The starting design is a helical minibinder of 66 residues, modelled against a DUF4494 domain-containing protein from Weeksellaceae. Every structure and every verdict on binding here comes from computation, and none from experiment.

Target sequence, which may be one domain of the protein: MSIKGIVFKEISDHLEAQVEELIYIDKDRGQVEKENIVMVPKPAVLIAFMRFEWSDIGNGIKEGKGVVRVRVICENYAESYTGSIDQELALAFFDLNEKVDAALEGLSGTKFSELKKVADEDDLDHNNVIVTVYEYEATITDDTKANCSQMIKVDAEPIVKYVAKENLPERQVNTESDFIVKM

Starting binder sequence: SMAEIIIRKVRELQPGEEDALLKFIKQNKGKVTGKAMRDILRAYMHLPDPTQRMKDEISEILKAKN

Structure prediction before any mutation:
């Protein structure tokens, strides 16, 4: 399992335990933008890893700093224009959003530092669905190659398309998660 | 486990088997945890051509307390 797959699973499992209203948690594959947002089971959370910048910190360990984007997706129950019932529905989705944020703010895992919210906004481009966007700064430690003493020096150790640059001792490059998480 | 059996049936779903699958899930939901029910829904949504009907039906089974 890739390092981002591990982080995703830990965040997903925690949300499932803390926010029982969520029936669907998945990797964000752009479902919202692809005009199939109606097909997203709701209430949902979609998780994306936004622009992580990686640096080597020694002994084959890499540190990535970036943003975990979490989109909370709810049914739009405000189709009635009566007004009175809409306040109760509006409070219900604010409660869901608050539960999601409360579960994530300060959360840390085996491979990631405490999440720190750096942005929130309502996505108003989707009139039939309520989309709330949270962004959390995170630091991910990729130590999946820490014990691979020879891998950087030879073209065969874990790499089919060995590349790149200097195959120097303690560093791994071009490790990419291509995993089942998107299945 | 029952969850693994259901997930395999979802992955092997053939056209025309939808009602049988829904009946099987409903009959066996008491043998799976809420986490496993979410995993079942996710397995369905990962198929190449999920339908709105099946998404809604599986979601309703998930939301229902026995």
């Amino acid at each position: 399992m890739s390092i981002k797959g591990i982080v995703f699973k830990e965040i997903s499992d925690h949300l499932e335990a803390q926010v029982e209203e969520l029936i669907y948690i998945d990797k964000d594959r752009g479902q919202v933008e692809k005009e199939n947002i109606v097909m997203v089971p709701k209430p949902a959370v979609l998780i994306a890893f936004m622009r992580f910048e990686w640096s080597d910190i020694g002994n084959g360990i890499k540190e990535g700093k970036g943003v975990v984007r979490v989109r909370v997706i709810c049914e739009n129950y405000a189709e009635s224009y009566t007004g009175s019932i809409d306040q109760e529905l509006a409070l219900a989705f604010f409660d869901l959003n608050e539960k999601v944020d409360a579960a994530l703010e300060g959360l840390s895992g085996t491979k990631f530092s405490e999440l720190k919210k750096v942005a929130d906004e309502d996505d108003l481009d989707h009139n039939n669905v309520i989309v709330t966007v949270y962004e959390y700064e995170a630091t991910i430690t990729d130590d999946t190659k820490a014990n691979c003493s020879q891998m950087i020096k030879v073209d065969a150790e874990p790499i089919v398309k060995y590349v790149a640059k200097e195959n120097l001792p303690e560093r791994q490059v071009n490790t990419e998660s291509d995993f089942i998480v998107k299945m | 486990s029952m969850a693994e059996i259901i997930i395999r049936k979802v992955r092997e779903l053939q056209p025309g088997e939808e009602d049988a699958l829904l009946k099987f899930i409903k009959q066996n939901k008491g043998k799976v945890t809420g986490k496993a029910m979410r995993d079942i829904l996710r397995a369905y949504m990962h198929l190449p051509d999920p339908t709105q009907r099946m998404k809604d039906e599986i979601s309703e089974i998930l939301k229902a307390k026995n």

The binder meets the target with its third and fourth helices. On helix 3, K35 and R38 face an acidic target helix bearing D13 and E16, along with the loop that follows it. Farther along, binder L41, R42, M45 and H46 lie against the target strand from Y24 to D26, with L41 and M45 also reaching target P41. From helix 4, binder Q52 and K55 rest on target M39, while binder L62 and K63 cover target I23. The site thus combines acidic side chains, exposed backbone and a nonpolar patch.

Each trial alters the baseline, meaning the best design so far, and is compared with it.

## Trial 1: K35N

Binder K35, on helix 3, forms salt bridges with target D13 and E16 and lies near the like charge of target K9. With asparagine in its place, the modelled interface deteriorates sharply. The variant has no reliable placement on the target. Asparagine may be too short to engage the acidic helix, a loss that would outweigh any relief of repulsion.

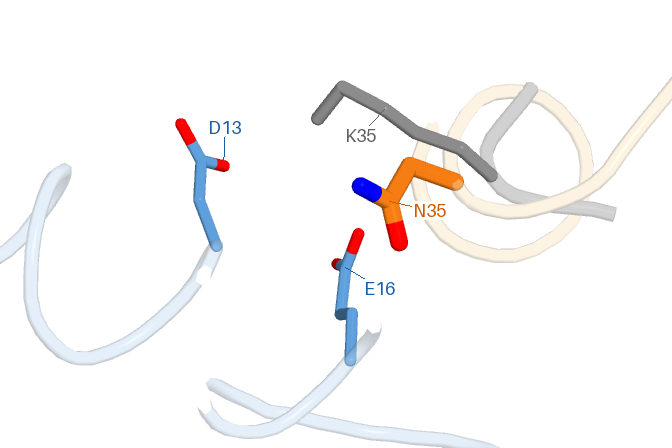
K35N laid onto the baseline pose near target D13 and E16, with the old side chain in gray, the new one in orange and target residues in blue. Here and below, any dashes link polar atoms that lie close in one sampled model; some don't hold up in repeat predictions, and the text doesn't count them.

## Trial 2: K63M

Methionine replaces binder K63 on helix 4, where the lysine leans on target I23 and hydrogen-bonds to the backbone of target K42. The change is expected to hurt badly, and the binder's position becomes uncertain. Methionine offers a similar length but no amine, so the loss of the polar tip is a plausible cause.

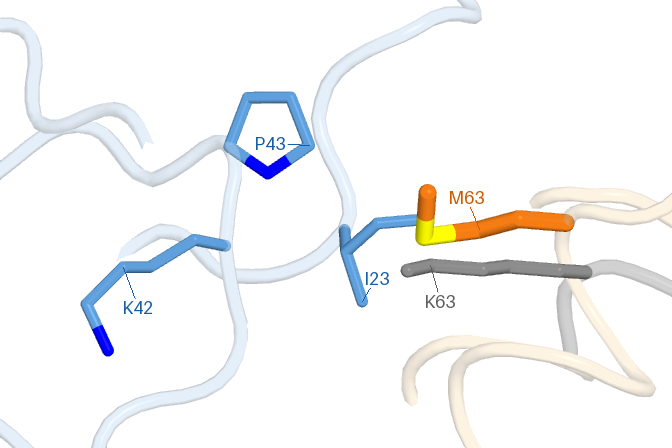
K63M beside target I23, K42 and P43.

## Trial 3: R42K

Binder R42, on helix 3, lies against target Y24 and D26 and donates a hydrogen bond to the backbone of I25. This trial makes it lysine. The modelled interface deteriorates severely, leaving no trustworthy pose. Since the charge is retained, the strand probably favors arginine's flat guanidinium group, which can pack and hydrogen-bond at once.

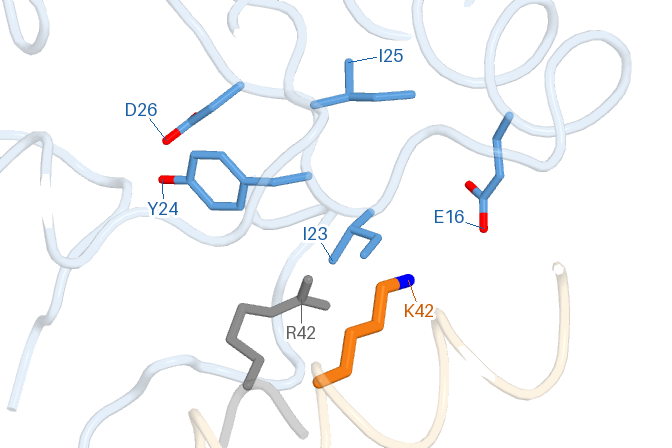
Binder R42K with target E16 and the stretch from I23 to D26.

## Trial 4: R38E

This change puts glutamate at binder R38, a helix 3 residue that rests on target E16 and I23 and hydrogen-bonds to the L22 backbone. It is expected to hurt a great deal, so the starting design remains the baseline. No convincing complex emerges. Glutamate cannot donate a hydrogen bond to a backbone carbonyl, and target E16 likely repels it.

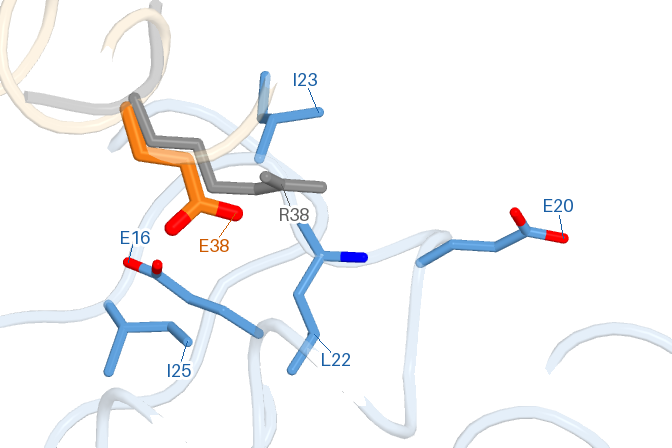
R38E laid onto the baseline pose, among target E16, E20, L22 and I23.

## Trial 5: G34K

Binder G34, on helix 3, has no consistent contact with the target. When it becomes lysine, the modelled interface improves greatly. The new side chain hydrogen-bonds to the backbone of target E20, in the loop after the acidic helix. Lysine's reach probably adds an anchor at this edge of the site, and replacing glycine may also steady the binder helix. G34K is carried forward into the baseline.

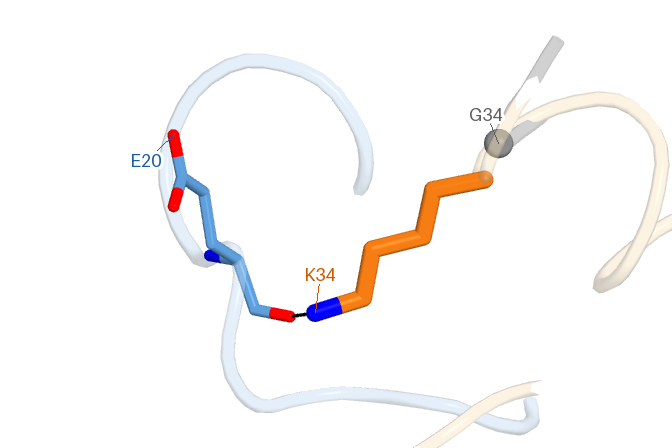
G34K next to target E20.

## Trial 6: M45R

Arginine takes the place of binder M45, which extends from helix 3 onto target Y24, M39 and P41. A large deterioration of the modelled interface follows, with no dependable pose to inspect. These target residues form a largely nonpolar surface, where burying a charged group is likely to be costly.

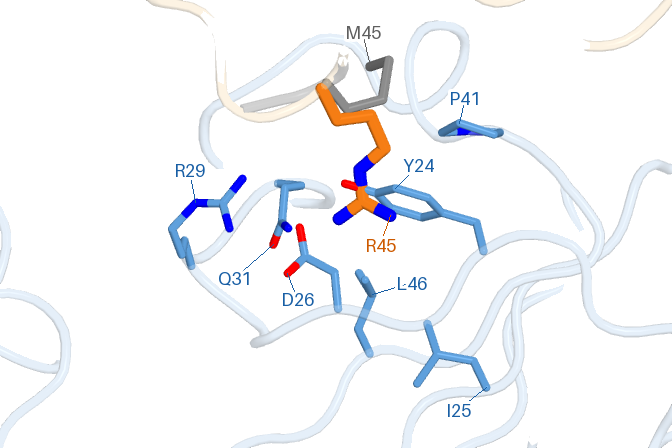
M45R laid onto the baseline pose, with target residues including Y24, D26, R29 and P41.

## Trial 7: R38W

In the current baseline, binder R38 touches target E16 and I23 and hydrogen-bonds to the backbone at E20 and L22. Tryptophan here is expected to hurt severely. The variant cannot be placed with confidence. A rigid indole ring presumably cannot reproduce the way arginine reaches into the loop, and it brings no positive charge to these acidic surroundings.

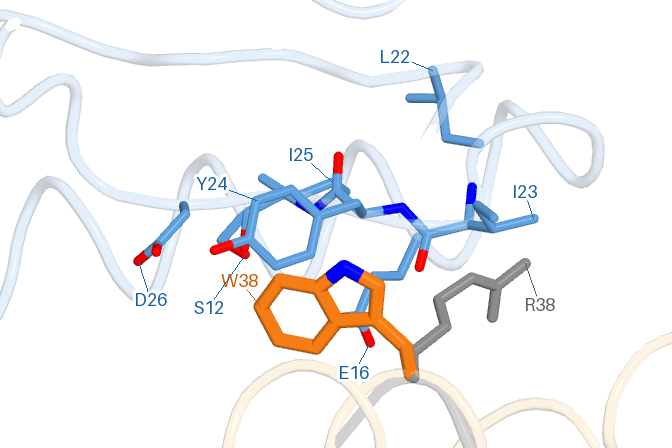
R38W laid onto the baseline pose, with target S12, E16 and L22 through D26.

## Trial 8: K55W

Binder K55, on helix 4, lies across target M39 and P41 and hydrogen-bonds to the backbone of target V38, close to the positive charge of target K42. With tryptophan substituted, the modelled interface deteriorates steeply and the pose is unresolved. The ring may be too bulky for a space that suits a slender chain with a polar end.

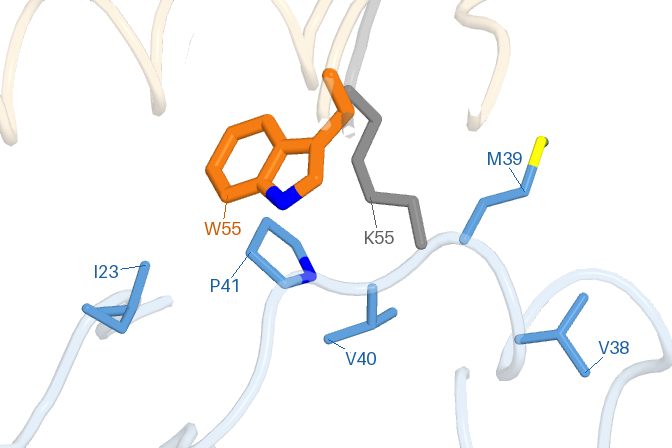
K55W alongside target I23 and V38 through P41.

## Trial 9: K55L

Leucine now replaces the same lysine, which spans target M39 and P41 to reach the V38 backbone. This change is also expected to hurt greatly. The binder adopts a different pose, in which L55 makes no consistent contact with the target. Taken with K55W, this suggests that lysine's reach and backbone hydrogen bond are worth more than avoiding the charge of target K42.

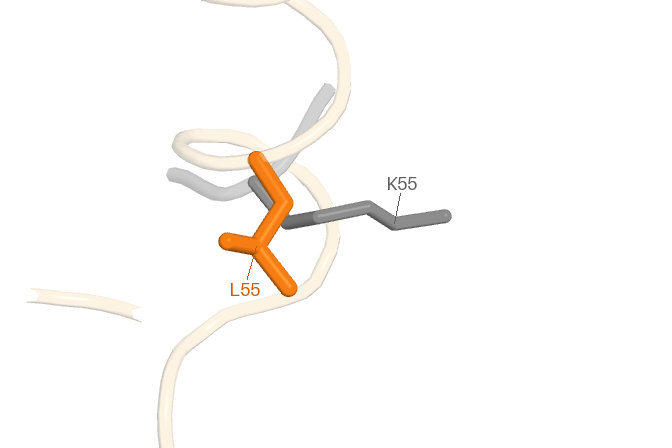
K55L with the baseline binder laid onto the new pose, where no target residue is near enough to draw.

## Trial 10: D39N

Binder D39, on helix 3, sits near the like charge of target E16, and asparagine is its neutral counterpart. After the swap, the modelled interface is essentially unchanged. N39 has no steady partner on the target. Any repulsion from the aspartate therefore seems minor, and the baseline keeps D39.

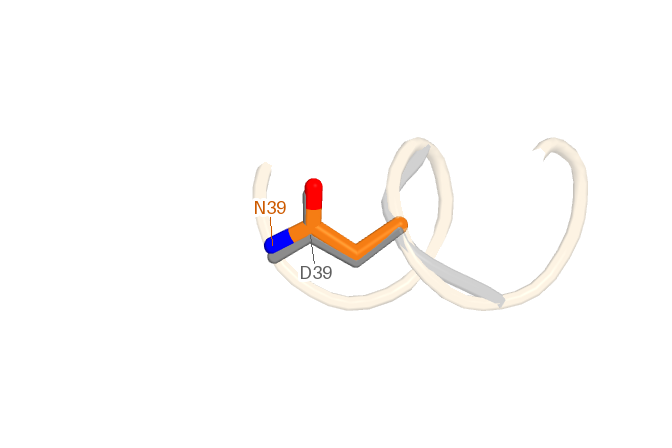
D39N with the baseline binder laid onto the new pose and no target residue within drawing range.

## Trial 11: M45V

Valine is tried at binder M45, the residue covering target Y24, M39 and P41. The modelled interface deteriorates heavily, and no reliable arrangement of the two chains is found. Nonpolar character alone appears insufficient. Valine is probably too short to span the patch, and its branching near the backbone is less suited to a helix.

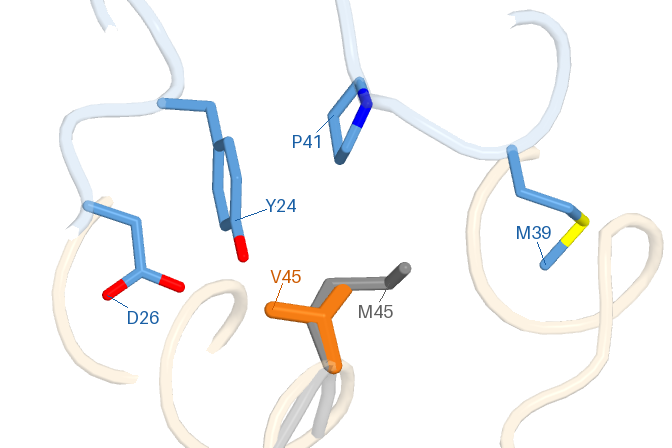
M45V laid onto the baseline pose, facing target Y24, D26, M39 and P41.

## Trial 12: K34H

Binder K34 hydrogen-bonds to the backbone of target E20. Changing it to histidine is expected to hurt, though less drastically than the earlier setbacks. H34 only grazes E20, and the hydrogen bond is gone. With both glycine and histidine falling behind lysine, this position seems to reward a long, flexible donor.

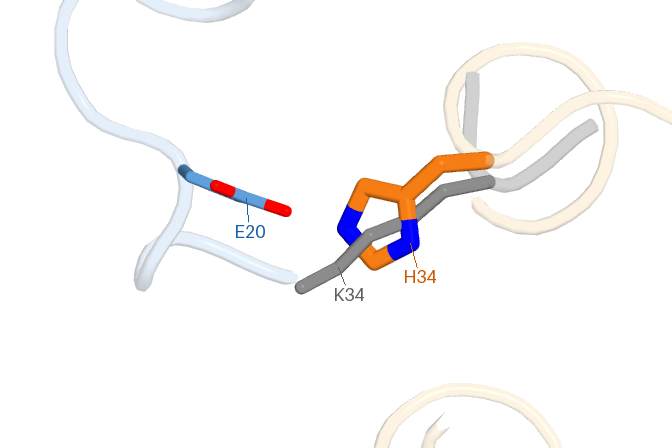
K34H close to target E20.

## Trial 13: R42N

Asparagine replaces binder R42, which in this baseline forms a salt bridge with target E16 as well as touching Y24 and D26 and bonding to the I25 backbone. The modelled interface deteriorates by a wide margin. N42 keeps the backbone hydrogen bond but loses the packing and the salt bridge. Elsewhere, binder K35 now presses against target E16, and binder R38 forms a salt bridge with it. These gains apparently cannot replace arginine's broad contact with the strand.

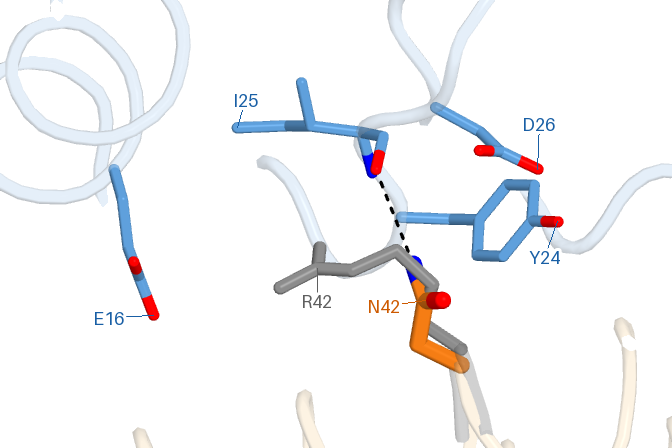
Binder R42N with target E16, Y24, I25 and D26.

## Trial 14: K35Y

Binder K35, which forms a salt bridge with target E16 in the baseline, becomes tyrosine. The change is expected to hurt substantially. The resulting pose is too uncertain to assign contacts. Tyrosine's large ring may fit poorly against the acidic helix, giving up the salt bridge without placing a useful donor in return.

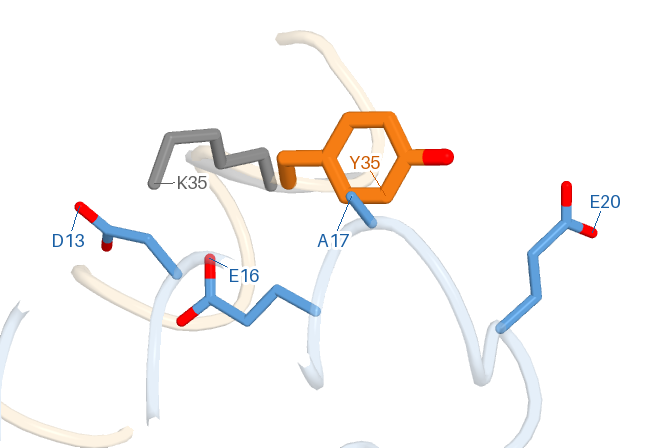
K35Y laid onto the baseline pose, near target D13, E16, A17 and E20.

## Trial 15: S59R

On helix 4, binder S59 only brushes target I23 and P41. With arginine there, the modelled interface deteriorates dramatically, and the binder finds no well-defined position. Serine has little contact to lose, so the likelier cause is a large, charged side chain crowding the nonpolar patch.

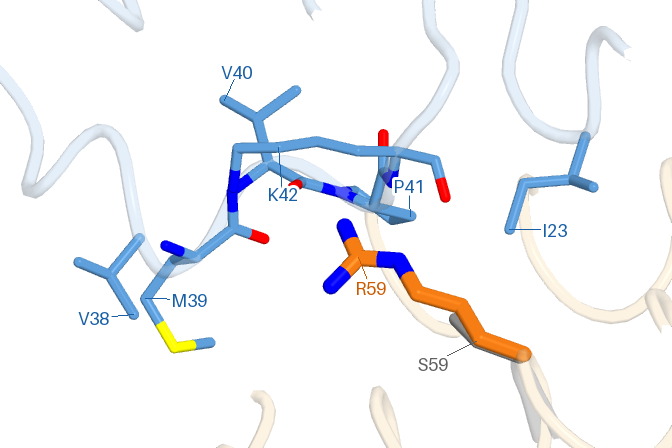
S59R laid onto the baseline pose, with target I23 and V38 through K42.

## Trial 16: L62V

Binder L62, on helix 4, rests against target I23 and is shortened to valine. The modelled interface improves. V62 still touches I23, while neighboring binder K63 loses its hydrogen bond to the backbone of target K42. These contacts do not explain the gain. They do suggest that the K63M result reflects more than the loss of that bond. L62V joins G34K in the baseline.

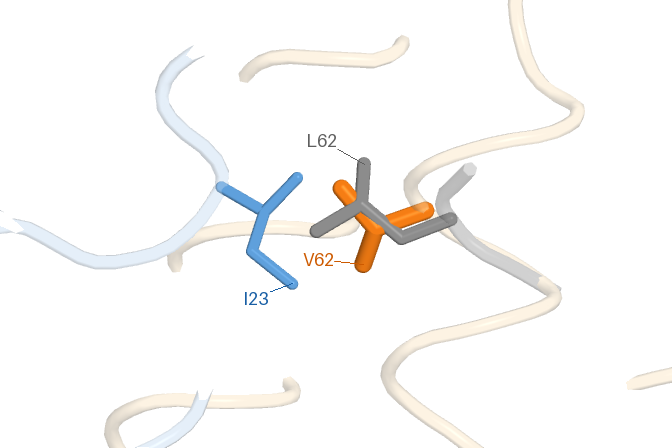
L62V against target I23.

## Trial 17: K35H

Histidine replaces binder K35, which in the updated baseline forms salt bridges with target D13 and E16. The modelled interface holds about level. H35 hydrogen-bonds to E16, and binder R38 gains a salt bridge with the same residue, which together may make up for the lysine. A full positive charge at position 35 thus seems dispensable, at least on this baseline. The change is not carried forward.

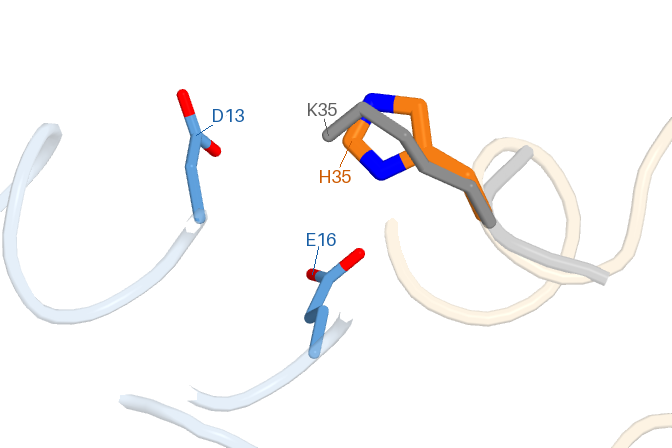
K35H opposite target D13 and E16.

## The resulting design

The best design of the series is G34K/L62V. Its modelled interface is greatly improved over the start, and its pose is predicted with confidence.

Final binder sequence: SMAEIIIRKVRELQPGEEDALLKFIKQNKGKVTKKAMRDILRAYMHLPDPTQRMKDEISEIVKAKN

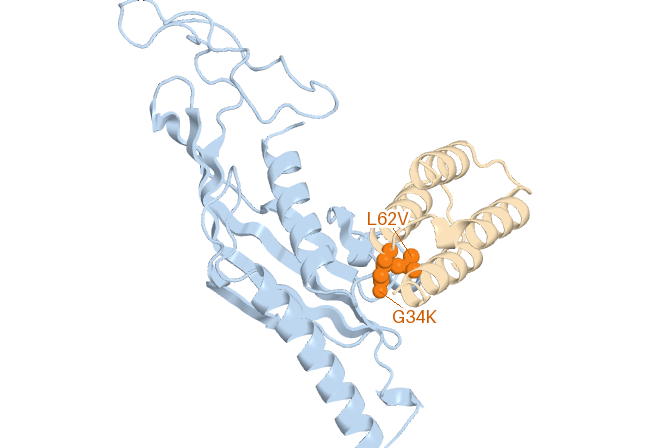
The whole final complex, with the target in pale blue, the binder in pale orange and the side chains of G34K/L62V as orange spheres.

## What this target wants from a binder

Along the target's acidic helix and the loop after it, the predictions favor hydrogen-bond donors with enough reach, most of them positively charged. Lysine at binder position 34 reaches the backbone of target E20, and arginine at 38 engages the backbone at E20 and L22. Binder position 35 accepts lysine or histidine opposite target E16. Against the target strand, arginine is preferred at binder position 42, where neither lysine's charge nor asparagine's hydrogen bond appears sufficient.

On the nonpolar patch of target I23, Y24, M39 and P41, the predictions favor side chains of the appropriate size: methionine at binder position 45, valine over leucine at 62, and serine over arginine at 59. Lysines at binder 55 and 63 lay their hydrocarbon stems on this patch, and K55 also bonds to the target backbone. Binder L41, H46, P50 and Q52 make contact too, but their preferences are untested.

The changes predicted to hurt are those that put arginine on the nonpolar patch, shorten binder M45, or replace K55 or K63 with a hydrophobic residue. Also disfavored are histidine at binder position 34, asparagine or tyrosine at 35, and glutamate or tryptophan at 38. Removing a nearby like charge, as D39N does, brings no predicted benefit by itself.